Researcher: An asparagine on a helix of the Dictyostelium Rho GTPase-activating protein gacY draws hydrogen bonds from both chains of this antibody Fv.

The target sequence is: APLEDVINRPDNPGEIPVLFEKGIAYLSRRGLQVEGLFRLSGANSQIKSLRQGFDQGEDVDLEDVEDVHTVAGLLKLYLRELPSPLFPFDLYSSFIEISKGEQTKPQKVESLKLLLSLLPPANKALSKHLFKFLGKVIENSSVNKMNSVNLSIVFAPNLLKDKEGNVMDAVADAQFVNQVVQLILDNINILF

The starting antibody is: VH: QVQLVQSGAEVKKPGSSVKVSCKASGYIFSSYAMNWVRQAPGQGLEWIGYIYPVIGEANYNAKFQGRVTITVDKSTTTAYMELSSLRSEDTAVYFCARGPQIDTKSGPFDYWGQGTTVTVSS VL: DIQMTQSPSSLSASVGDRVTITCKASQDIWEYVAWYQQKPGKAPKFLIYAASSRQSGVPDRFSGSGSGTDFTLTISSLQPEDFATYFCQQYNRYPYTFGQGTKLEIK

With each chain numbered sequentially, how do they meet?

Modeller: That asparagine is target Asn44, held by heavy-chain Ser106 and light-chain Tyr91 and Asn92. The heavy chain also covers target Arg39, Ile153 and Val171. All structures and binding effects here are computed estimates, untested by experiment.

Researcher: Is light-chain Y91V+N92T an improvement or a regression over the start?

Modeller: A large predicted regression. In CDR-L3, the Tyr91 backbone hydrogen-bonds to target Asn44, while Asn92 bonds to target Asn44 and Ser45. The candidate has no reliable pose, so its contacts are unknown. Beta-branched side chains may disturb this loop, but neither substitution can be singled out.

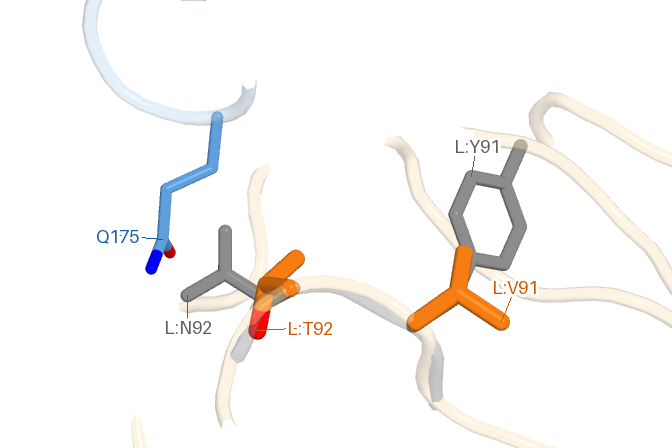
Light-chain Y91V+N92T is shown with target Gln175, the old binder laid onto the new pose, with old side chains gray, new ones orange and target residues blue. Here and below, any dashes link polar atoms that lie close in one sampled model; the text goes by what most predictions agree on, which may be fewer bonds.

Researcher: Does light-chain N92S+Y94L reduce affinity?

Modeller: Yes, predicted affinity falls sharply. This again replaces light-chain Asn92, along with Tyr94, which only grazes target Ser41. No dependable placement emerges. Suspicion falls on the shared position, though neither candidate isolates it, and the start remains the baseline.

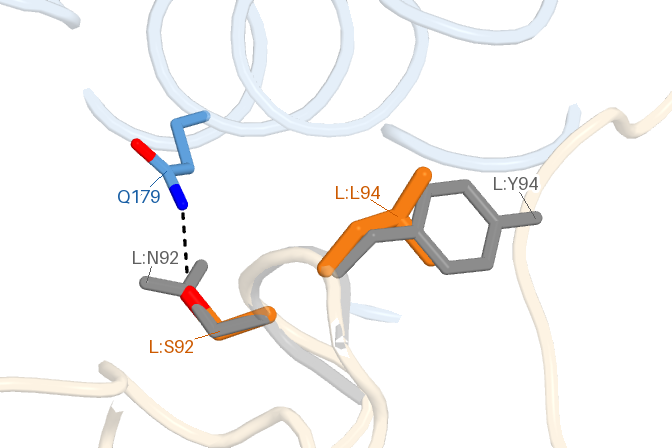
Light-chain N92S+Y94L is shown with target Gln179, the old binder overlaid on the new pose.

Researcher: Does heavy-chain V54I + light-chain N92D bind less well than the baseline?

Modeller: No, it is predicted to bind better, and becomes the baseline. Heavy-chain Ile54 rests on target Ile153 as valine did. Light-chain Asp92, shaped much like asparagine, keeps the hydrogen bonds to target Asn44 and Ser45 and now also packs against Ser45. The pose shifts, and light-chain Arg93 gains a hydrogen bond to that serine. Either substitution could be responsible.

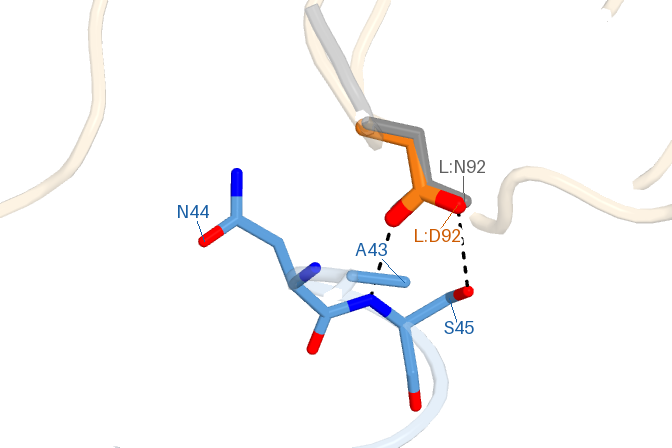
Light-chain N92D is shown with target Ala43, Asn44 and Ser45.

Researcher: Would light-chain D92S alone make a stronger or weaker binder?

Modeller: Far weaker, by prediction. Asp92 bonds to the backbone of target Asn44 and Ser45 and to the Ser45 side chain; with serine, the antibody finds no convincing pose. Serine can hydrogen-bond too, but is probably too short to support the network that aspartate and asparagine form.

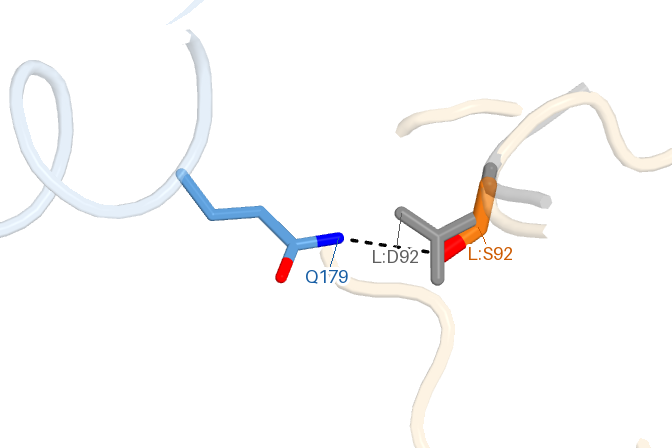
Light-chain D92S is shown with target Gln179, the old binder overlaid on the new pose.

Researcher: Is heavy-chain I55S an improvement or a regression?

Modeller: A large regression in modelled binding. Ile55 in CDR-H2 lies against target Arg39 and Ile153. Serine still touches Arg39 and hydrogen-bonds to it, but loses Ile153. Other contacts rearrange, and heavy-chain Asp103 loses its backbone hydrogen bond to target Arg80. A polar bond seems a poor trade for hydrophobic cover here.

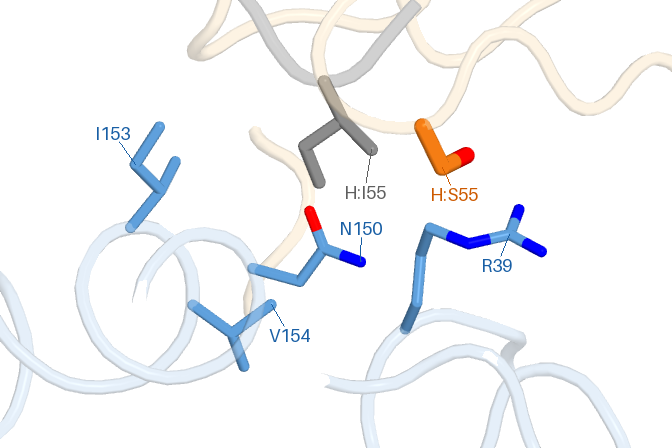
Heavy-chain I55S is shown with target Arg39, Asn150, Ile153 and Val154.

Researcher: Does heavy-chain I55L reduce affinity?

Modeller: No, it raises predicted affinity and is carried forward. Leucine keeps target Arg39 and Ile153 and also reaches Asn150 and Val154. It is the same size as isoleucine, so branching farther from the backbone apparently fits this patch better. Meanwhile, heavy-chain Lys105 now sits near the like charge of target Lys48.

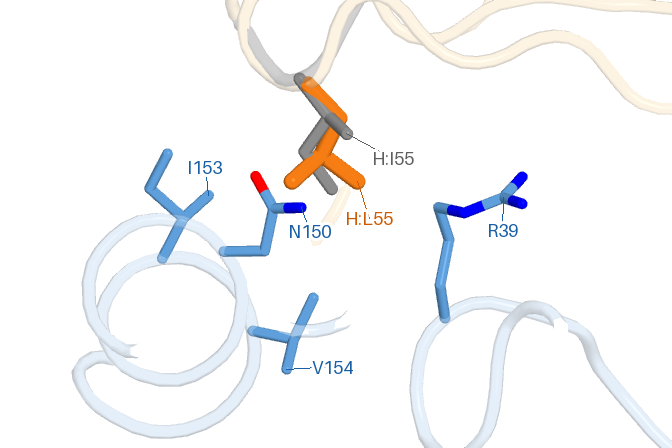
Heavy-chain I55L is shown with target Arg39, Asn150, Ile153 and Val154.

Researcher: Does heavy-chain K105W + light-chain W30S bind less well?

Modeller: No, it is expected to bind better, and both substitutions join the baseline. In CDR-H3, the lysine beside target Lys48 gives way to a tryptophan lying against target Lys76. In CDR-L1, Trp30 covered target Ser45, Lys48, Ser49 and Gln52; serine keeps Ser45 and hydrogen-bonds to Lys48. Light-chain Glu31 also gains a salt bridge to Lys48. Friendlier charge around that lysine plausibly helps, though the substitutions' effects cannot be separated.

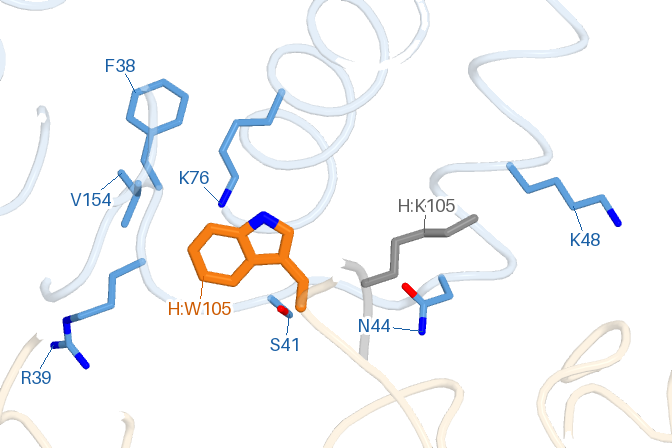
Heavy-chain K105W is shown with target residues including Arg39, Lys48, Lys76 and Val154.

Researcher: Would light-chain S30E+Y32Q be stronger or weaker?

Modeller: Weaker, as modelled. Light-chain Glu30 forms a salt bridge with target Lys48, but neighbouring Glu31 loses its own, so the bridge merely moves. Light-chain Tyr32 lay against target Asn44 and Ser45, whereas glutamine touches only Asn44. New heavy-chain hydrogen bonds to target Arg39 and Asn44 apparently do not compensate.

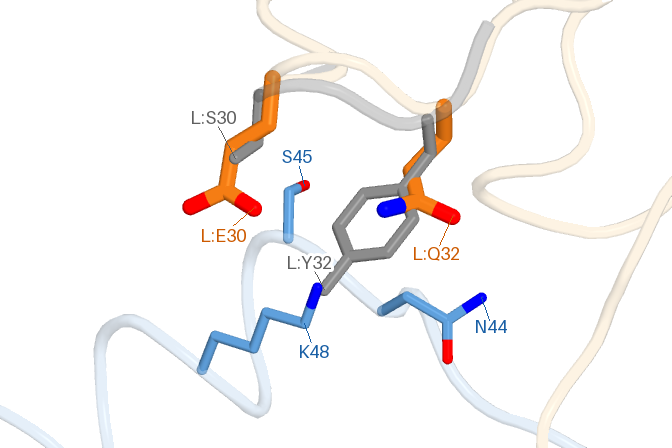
Light-chain S30E+Y32Q is shown with target Asn44, Ser45 and Lys48.

Researcher: Is heavy-chain L55M+E57W+I102F an improvement or a regression?

Modeller: A predicted regression. Methionine loses leucine's contact with target Asn150. Tryptophan removes a negative charge near target Glu35 and reaches Lys145, Met146 and Asn150. Phenylalanine swaps a faint touch on target Ile153 for one on Arg80, while neighbouring heavy-chain Asp103 loses its contacts with target Arg80 and Pro157. Those losses may outweigh the added surface, but no single cause is isolated.

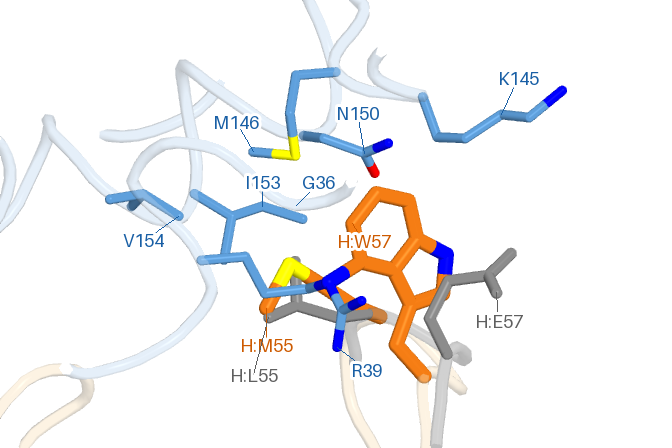
Heavy-chain L55M+E57W is shown with target residues including Arg39, Lys145, Met146, Asn150 and Ile153.

Researcher: Does heavy-chain I102V reduce affinity?

Modeller: No, computed affinity is about unchanged, and the baseline keeps isoleucine. Both side chains only brush target Ile153, so trimming a carbon probably has little contact to remove.

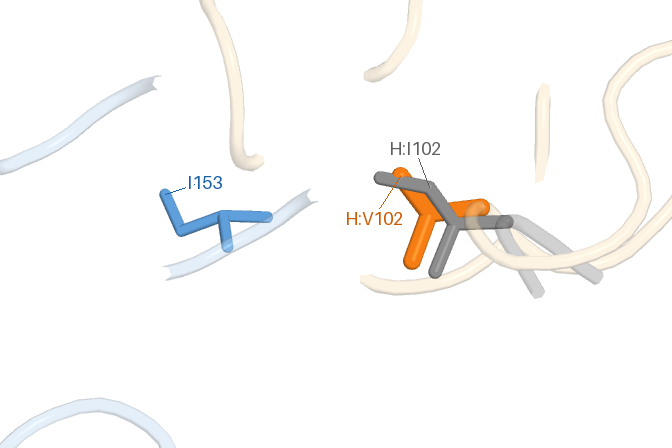
Heavy-chain I102V is shown with target Ile153.

Researcher: Does heavy-chain S31Y+Q101Y+I102Y bind less well?

Modeller: No, it is predicted to bind better, and becomes the baseline. Ser31 in CDR-H1 and Gln101 in CDR-H3 had no lasting contact. As tyrosines, both reach target Val171, and the former also meets Ala174. Heavy-chain Tyr102 turns a glancing touch into packing on target Ile153 and Pro157, with a hydrogen bond to Asn178. Large rings seem to span gaps to this mostly hydrophobic surface, though the gain belongs to the set.

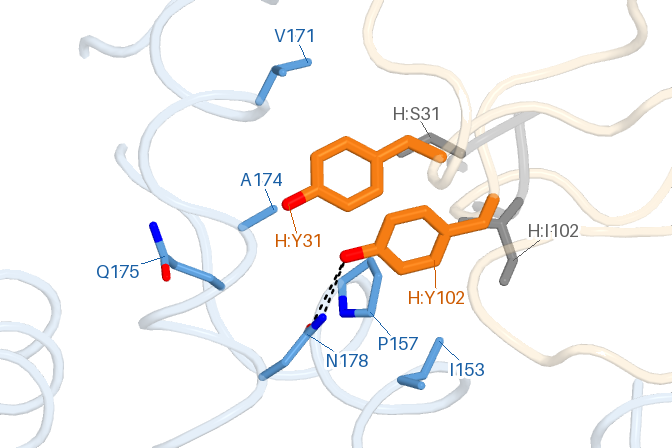
Heavy-chain S31Y+I102Y is shown with target Ile153, Pro157, Val171, Ala174, Gln175 and Asn178.

Researcher: Would heavy-chain I28M + light-chain R93W be stronger or weaker?

Modeller: Neither; predicted binding is comparable, so the baseline stays. Methionine touches target Val171 as isoleucine did. Tryptophan keeps target Ala43 and spreads over Ser41, Gly42 and Asp67, but gives up arginine's hydrogen bond to Ser45. Heavy-chain Asp103 gains a salt bridge to target Arg80, while heavy-chain Tyr31 and Tyr101 leave target Val171. Gains and losses appear to cancel.

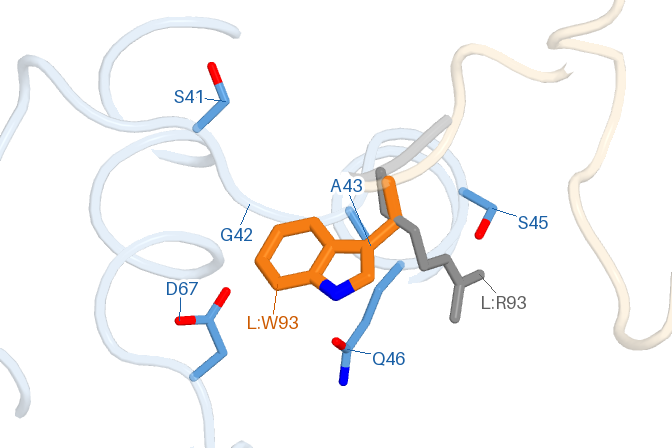
Light-chain R93W is shown with target Ser41, Gly42, Ala43, Ser45, Gln46 and Asp67.

Researcher: Is heavy-chain A58Y+W105Q an improvement or a regression?

Modeller: A large predicted regression. Heavy-chain Trp105 by now lies across target Arg39, Lys76 and Val154, whereas glutamine touches only Asn44. Heavy-chain Ala58 scarcely met target Arg39, and tyrosine finds no stable partner. Losing the broad ring, which suits the long carbon stems of arginine and lysine, is the likelier cause, but A58Y may contribute.

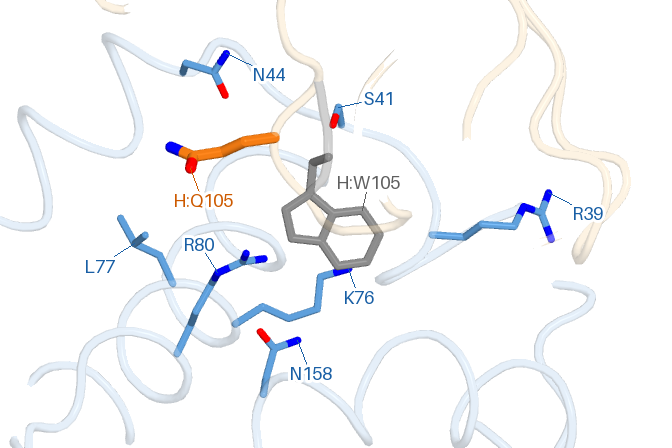
Heavy-chain W105Q is shown with target residues including Arg39, Asn44, Lys76 and Arg80.

Researcher: Does heavy-chain Y101L reduce affinity?

Modeller: Yes, it lowers predicted affinity. Tyrosine reaches target Val171, while leucine holds no consistent contact. Neighbouring heavy-chain Tyr102 loses its hydrogen bond to target Asn178, and heavy-chain Asp103 trades its backbone bond to target Arg80 for a salt bridge. The ring may supply both reach and support for the loop.

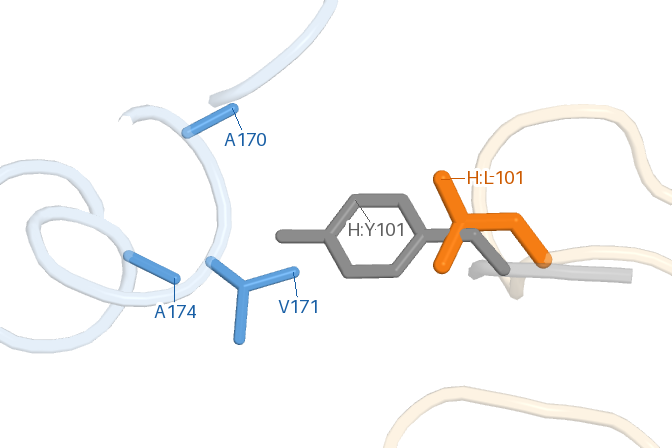
Heavy-chain Y101L is shown with target Ala170, Val171 and Ala174.

Researcher: Which candidate is best overall?

Modeller: The one carrying heavy-chain S31Y+V54I+I55L+Q101Y+I102Y+K105W and light-chain W30S+N92D. It is predicted to bind far better than the start, with a confidently modelled interface.

Its sequence is: VH: QVQLVQSGAEVKKPGSSVKVSCKASGYIFSYYAMNWVRQAPGQGLEWIGYIYPILGEANYNAKFQGRVTITVDKSTTTAYMELSSLRSEDTAVYFCARGPYYDTWSGPFDYWGQGTTVTVSS VL: DIQMTQSPSSLSASVGDRVTITCKASQDISEYVAWYQQKPGKAPKFLIYAASSRQSGVPDRFSGSGSGTDFTLTISSLQPEDFATYFCQQYDRYPYTFGQGTKLEIK

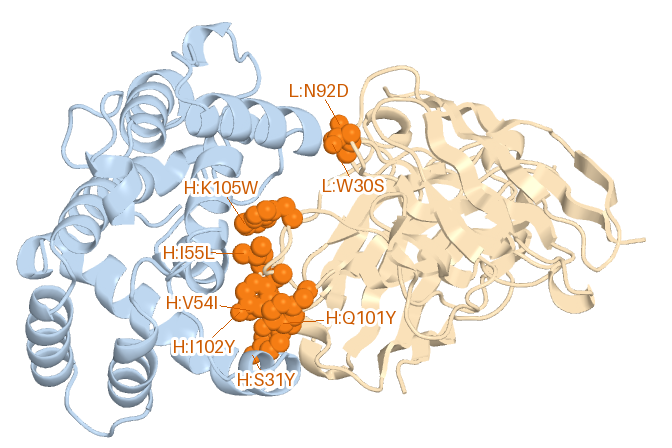
The whole final complex is shown with the target pale blue, the binder pale orange and side chains that differ from the start as orange spheres.

Researcher: What does this target want from a binder?

Modeller: On the light chain, the predictions favor polar recognition: Asp92 against target Asn44 and Ser45, supported by Tyr32 and Tyr91, with Ser30 and Glu31 facing target Lys48. Asparagine also sustains the network at position 92.

On the heavy chain, they favor hydrophobic and aromatic cover: Leu55 on target Arg39, Ile153 and Val154, Trp105 against target Lys76, and tyrosines at 31, 101 and 102 toward target Pro157, Val171 and Asn178. Several of these are supported only in combination.

They disfavor serine at light-chain 92 or heavy-chain 55, and leucine at heavy-chain 101. Less directly, they argue against giving up the rings of heavy-chain Trp105 or light-chain Tyr32, and against adding bulk or charge that merely displaces existing contacts.